# A minibinder on the sheet edge and helix face of CytR

The surface of CytR covered by this minibinder had two main parts: the exposed edge of a β-strand and, beside it, a helix face rich in leucine and methionine. CytR is a bacterial DNA-binding transcriptional regulator. All structures and binding outcomes described here came from a model, and none was measured.

Target sequence: MHRKLELPTVHIDNLTAAFDAVNYLYEQGHNRIGCIAGPEEMPLCHYRLQGYVQALRRCGIMVDPQYIARGDFTFEAGSKAMQQLLDLPQPPTAVFCHSDVMALGALSQAKRQGLKVPEDLSIIGFDNIDLTQFCDPPLTTIAQPRYEIGREAMLLLLDQMQGQHVGSGSRLMDCELIIRGSTRALP

Starting binder: MRRRRRRTLKAAVRIEVDDHVLLVALYRDDGGEYVFEVFDVGTSPAGRVEVTFGDLSPDASDRTIDRYVRFFAEIQAEVLRALERR

The binder's fourth strand paired with the target's strand through backbone hydrogen bonds, from binder E50 and T52 to target P8 and V10. The binder's helix lay along the target helix that runs through R146 and M161. Each round altered the best design so far, called the parent sequence, and was compared with it.

## The binder's helix and pairing strand

Round 1 combined R5->H + F71->H + L83->S. Binder R5, in a loop, had grazed target P43, while on the helix F71 had rested on target R146 and L83 on target L155 and L158. The predicted effect was neutral, and the parent sequence stayed. Neither histidine held a steady contact, the serine only brushed L158, and binder V79 lost target Y147. These contacts at the margins appeared dispensable.

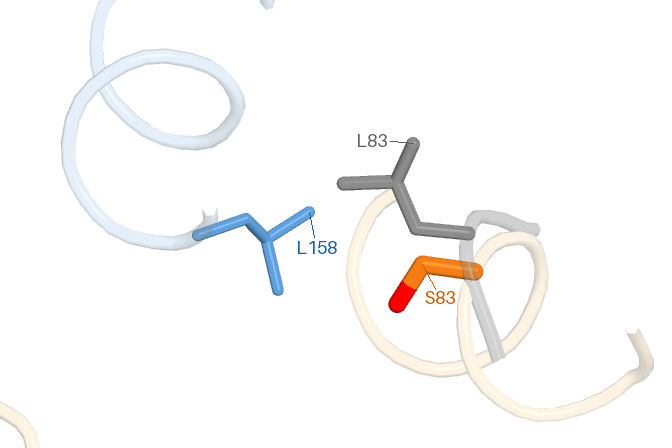
L83->S near target L158, with the old binder laid onto the new pose, the old side chain gray, the new one orange and target residues blue. Here and below, any dashes link polar atoms that lie close in one sampled model; the text goes by what most predictions agree on, which may be fewer bonds.

Round 2 made the change L80->D, at a helix position that had packed against target M154. The predicted effect was strongly negative. The model could no longer place the binder with confidence. A carboxylate pressed against methionine would shed water without gaining a polar partner, a likely reason for the loss.

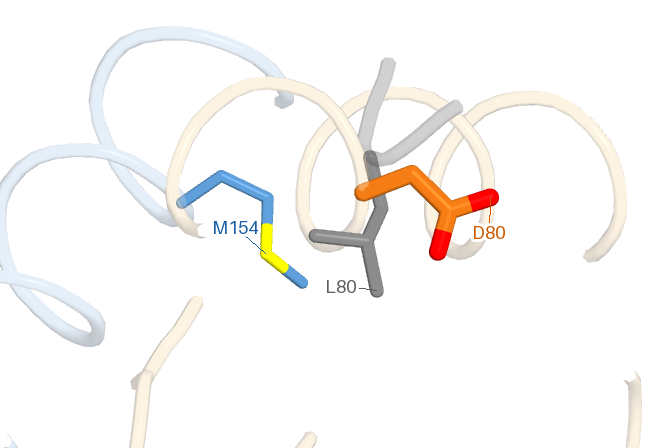
L80->D beside target M154, with the variant laid onto the parent's pose.

In round 3, R48->A shortened a residue of the binder's pairing strand that had leaned on target L7 and formed a backbone hydrogen bond with target Q160. The predicted effect was negligible, and the change was not kept. Alanine preserved both interactions, suggesting that they needed little of the arginine side chain.

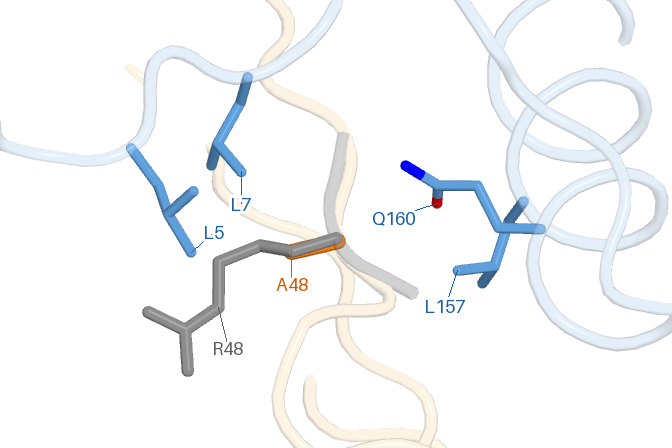
R48->A among target L5, L7, L157 and Q160.

Round 4 tried V49->W + V51->L + S57->A. On the pairing strand, V49 had nestled among target P8, A153, L156 and L157, and V51 had lightly touched target V10, I149 and A153. Loop residue S57 had skimmed target D72, F73 and T74. Together they had a large negative predicted effect, leaving no reliable pose. Tryptophan may have overfilled a hollow suited to valine, although no change was tested alone.

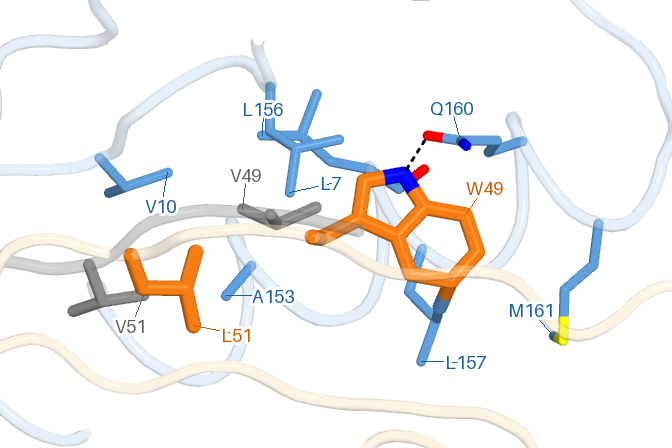
V49->W + V51->L near target V10, A153, L156 and L157.

Round 5 introduced Q76->H where the binder's helix had met target G150 and M154. The predicted effect was neutral, so glutamine remained. Histidine still covered G150 but gave up M154. Other binder residues also touched that methionine, which perhaps made this contact expendable.

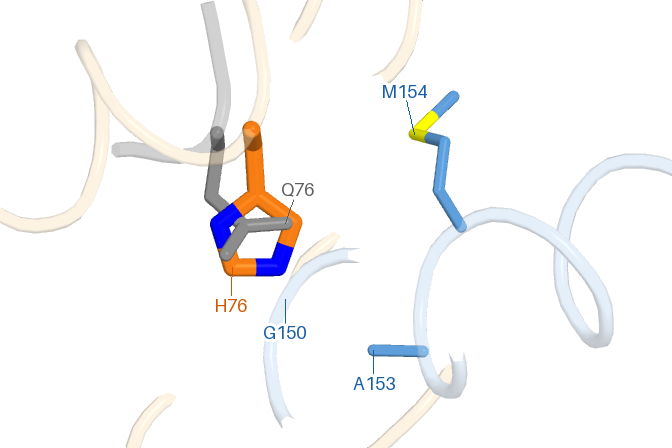
Q76->H opposite target G150, A153 and M154.

Round 6 reversed a charge on the same helix with E78->K. The glutamate had made only glancing contact with target Y147. The predicted effect was positive, and this variant became the parent sequence. Lysine found no steady target partner, but binder L22, on the second strand, gained contact with target L157. Any benefit was probably indirect, arising from the binder's charge or the way it was seated.

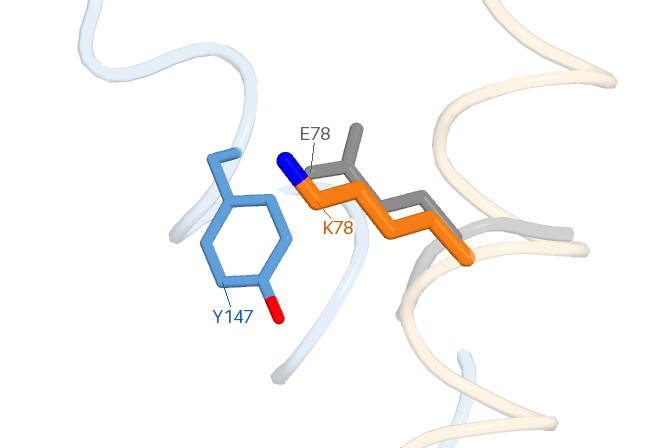
E78->K near target Y147.

## The outer strands of the binder's sheet

In round 7, E33->D trimmed a third-strand residue that had lain against target M42 and P43. This had a negative predicted effect and was discarded. Aspartate reached only P43, and binder L22 lost target L157. Because the charge was the same, glutamate's extra length seemed to be what mattered.

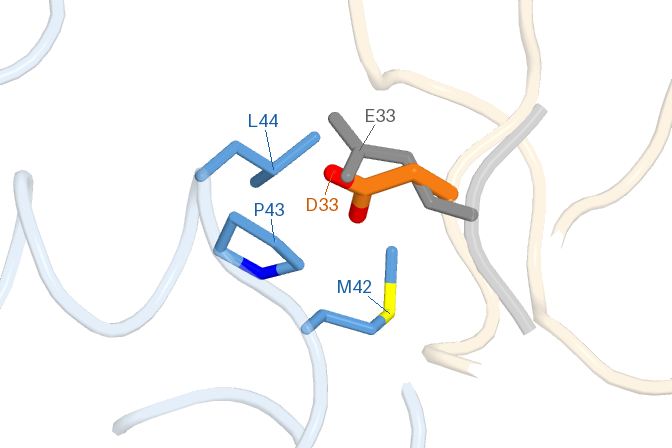
E33->D beside target M42, P43 and L44.

Round 8 placed E37->L on the same strand, where glutamate had just brushed target L7. The predicted effect was negative. Leucine came no closer to real packing on L7, and binder D59 moved out of its like-charge approach to target D72. These contacts did not explain the decline, though a largely exposed position may simply have suited a polar residue.

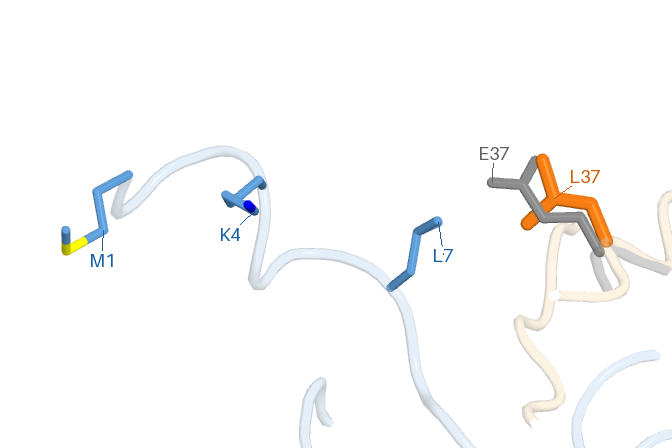
E37->L near target M1, K4 and L7.

Round 9 made R7->L on the binder's first strand, where arginine had no lasting contact with the target. For this change the predicted effect was negative. Leucine found no partner either, so the interface offered no direct explanation.

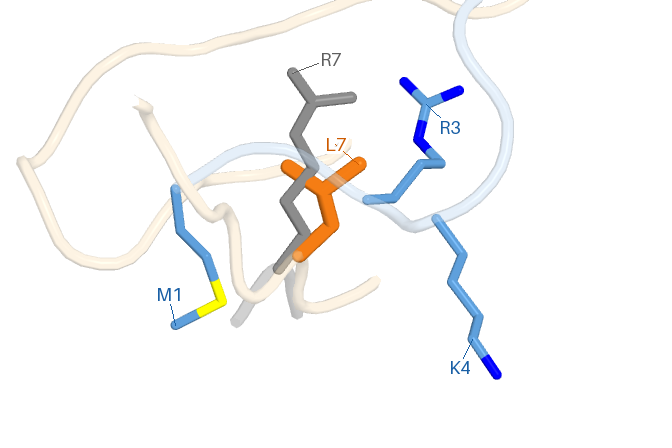
R7->L near target M1, R3 and K4.

Round 10 joined R7->D + D40->L + V51->A. Binder R7 had been free of steady contacts, third-strand D40 had packed on target M161, and V51 had grazed target V10, I149 and A153. The combined predicted effect was negative, and the parent sequence stood.

The new aspartate formed a salt bridge with target K4, the leucine touched target L157 as well as M161, and the alanine kept valine's faint contacts. Binder T43 gained target M161, while binder L22 lost target L157. Attractive new contacts thus did not ensure a better design, and the cost could not be assigned to any one change.

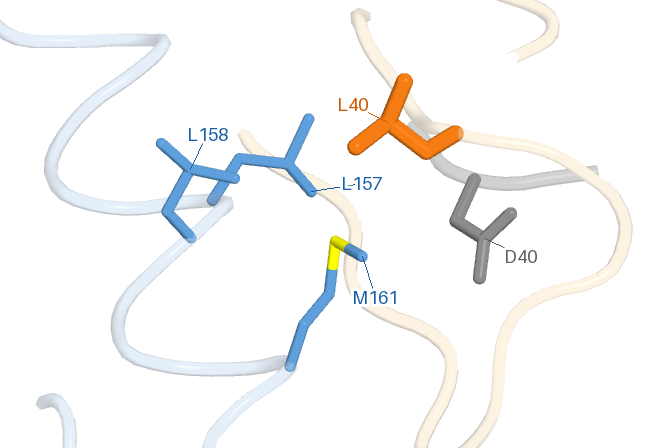
D40->L beside target L157, L158 and M161.

Round 11 tested R7->A, reducing the unpartnered binder arginine to a methyl side chain. The predicted effect was negative. Alanine made no steady contact, and its small size suggested that leucine's bulk had not been the problem in round 9.

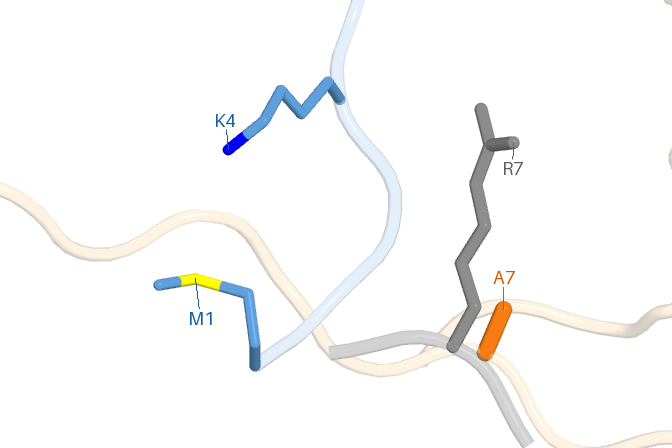
R7->A near target M1 and K4.

In round 12, R7->E put an acid in place of that same arginine. A negative predicted effect followed, and glutamate formed no lasting bond with the target. Hydrophobic, small and acidic replacements had all fallen short. Arginine may have supported the binder's own fold or charge balance, but its target contacts gave no evidence either way.

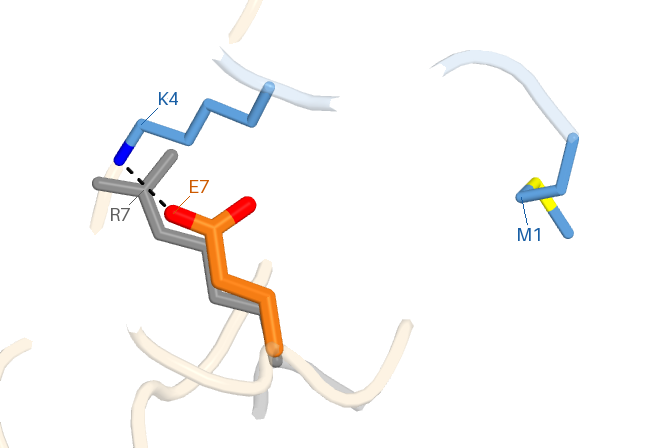
R7->E near target M1 and K4.

## Across the hydrophobic face

Round 13 brought together E33->R + R48->E + L80->I. Binder E33 had touched target M42 and P43, binder R48 had engaged target L7 and Q160, and L80 had by then packed on target M154 and L158. The predicted effect was sharply negative, and no dependable pose emerged. Either charge reversal could have contributed, as could β-branched isoleucine in the helix. Positions 33 and 80 had each been sensitive before, but this round could not separate the causes.

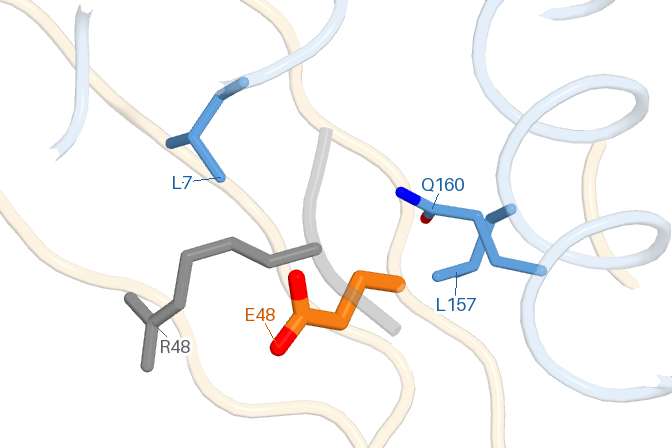
R48->E near target L7, L157 and Q160, with the variant laid onto the parent's pose.

Round 14 applied E37->W + V49->T + F53->Q. Binder E37 had skimmed target L7, V49 had filled the hollow of target P8, A153, L156 and L157, and loop residue F53 had rested on target I149. The set had a strongly negative predicted effect, with the binder's placement left uncertain. Threonine and glutamine brought polar groups to hydrophobic contacts, a plausible cost, although the bulky tryptophan might also have interfered.

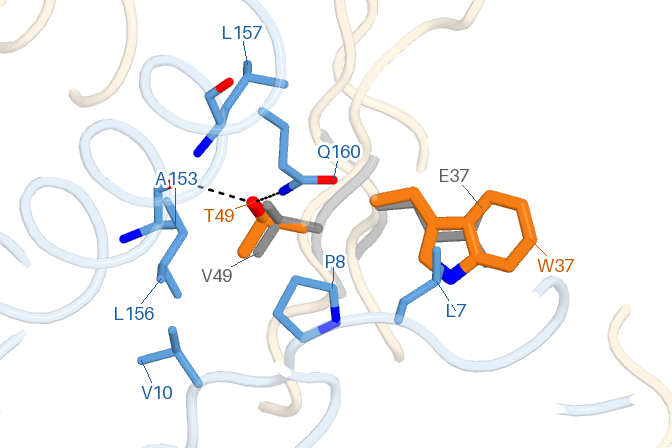
V49->T + E37->W near target L7, P8, A153, L156 and L157.

## The pairing strand and its flanking loops

Round 15 combined V21->A + D55->N + R86->E. Neither second-strand V21 nor C-terminal R86 had held a steady target contact. Binder D55, in the loop after the pairing strand, had hydrogen-bonded to target Q144 and packed on target F73 and D127, close to the latter's like charge. The predicted effect was positive, and all three changes entered the parent sequence.

Asparagine hydrogen-bonded to target R48 and D127 and to the backbone of target H98 and F126, while packing on target F73, S99 and D127. A neutral amide can both donate and accept hydrogen bonds, so it probably turned a repulsion into a good fit. Binder E86 formed a salt bridge with target R151, binder E37 settled onto target L7, and A21 remained out of contact. The share due to each change was not established.

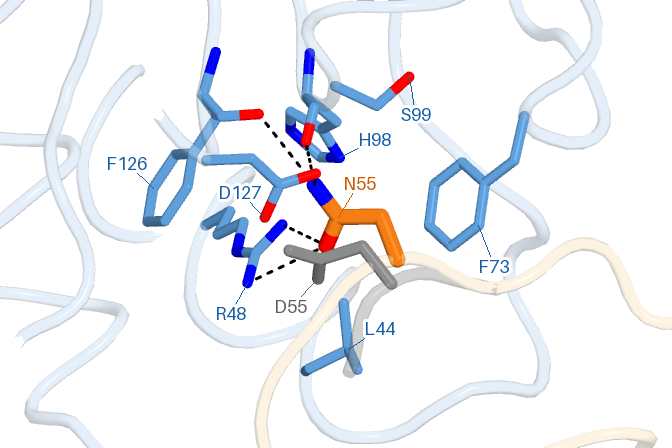
D55->N among target R48, F73, H98, S99, F126 and D127.

In round 16, G47->D added a side chain just before the pairing strand, where glycine had lightly touched target L157 and Q160. The predicted effect was neutral, and the change was left out. Aspartate packed on Q160, and binder P58 reached target P39 and M42. Binder E37, I75 and L80 lost target L7, Y147 and L158, respectively, so gains and losses may have cancelled.

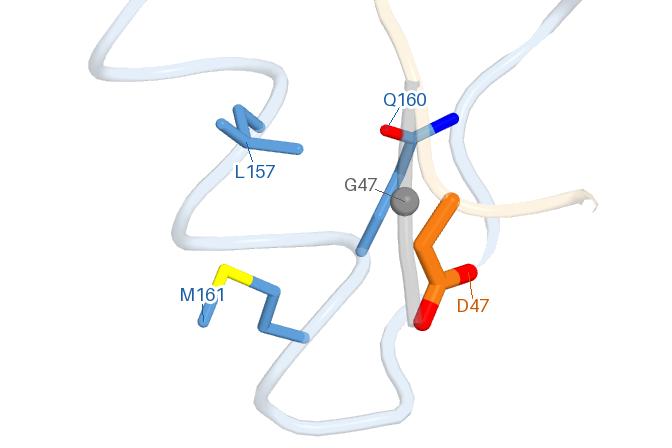
G47->D beside target L157, Q160 and M161.

Round 17 made T52->E at a binder residue whose backbone had paired with target V10. The predicted effect was negligible, and threonine stayed. Glutamate kept the pairing and lay against target T9. New hydrogen bonds linked binder E50 to T9 and binder R5 to the backbone of target E41. The pairing, being a main-chain interaction, apparently tolerated either side chain.

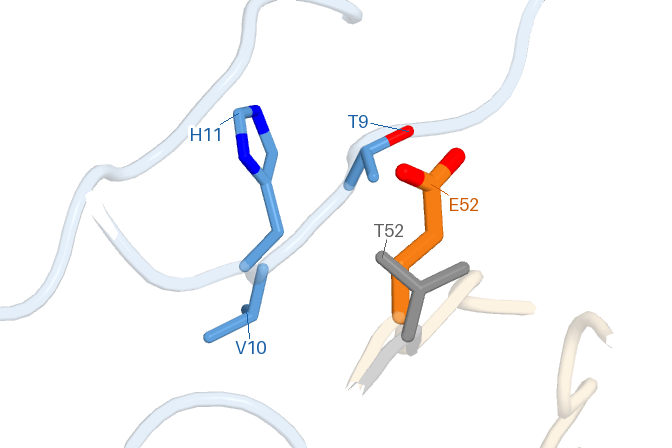
T52->E alongside target T9, V10 and H11.

## What the CytR surface asks of a binder

The best design was that of round 15, carrying V21->A + D55->N + E78->K + R86->E. Its predicted gain over the starting binder was large, and its interface was modelled with confidence.

Final binder: MRRRRRRTLKAAVRIEVDDHALLVALYRDDGGEYVFEVFDVGTSPAGRVEVTFGNLSPDASDRTIDRYVRFFAEIQAKVLRALERE

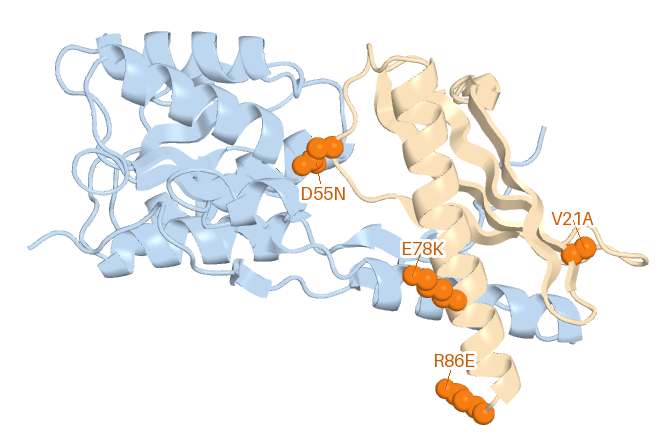
The final complex, with the target pale blue, the binder pale orange and side chains that differ from the start as orange spheres.

The predictions favored a binder that paired the backbone of positions 50 and 52 with target P8 and V10 and covered the neighboring helix with hydrophobic side chains. Binder L22, V79 and L80 gathered around target M154, V49 fitted beside target A153, L156 and L157, and F53 covered target I149. Leucine at 80 was clearly preferred to aspartate. The case for a compact nonpolar residue at 49 and an aromatic one at 53 rested only on combined changes.

Among polar positions, the predictions favored a neutral amide at binder 55 facing target D127 and an acid at 86 facing target R151, though these arrived together. They also favored glutamate at 33 and 37, lysine at 78 and arginine at 7, the last two without steady target contacts. Binder positions 5, 47, 48, 52, 71, 76 and 83 each tolerated a substitution. The features to avoid, by these predictions, were charge against target M154, a shortened side chain at binder 33, replacement of binder R7 and, more tentatively, bulk or polarity at binder 49.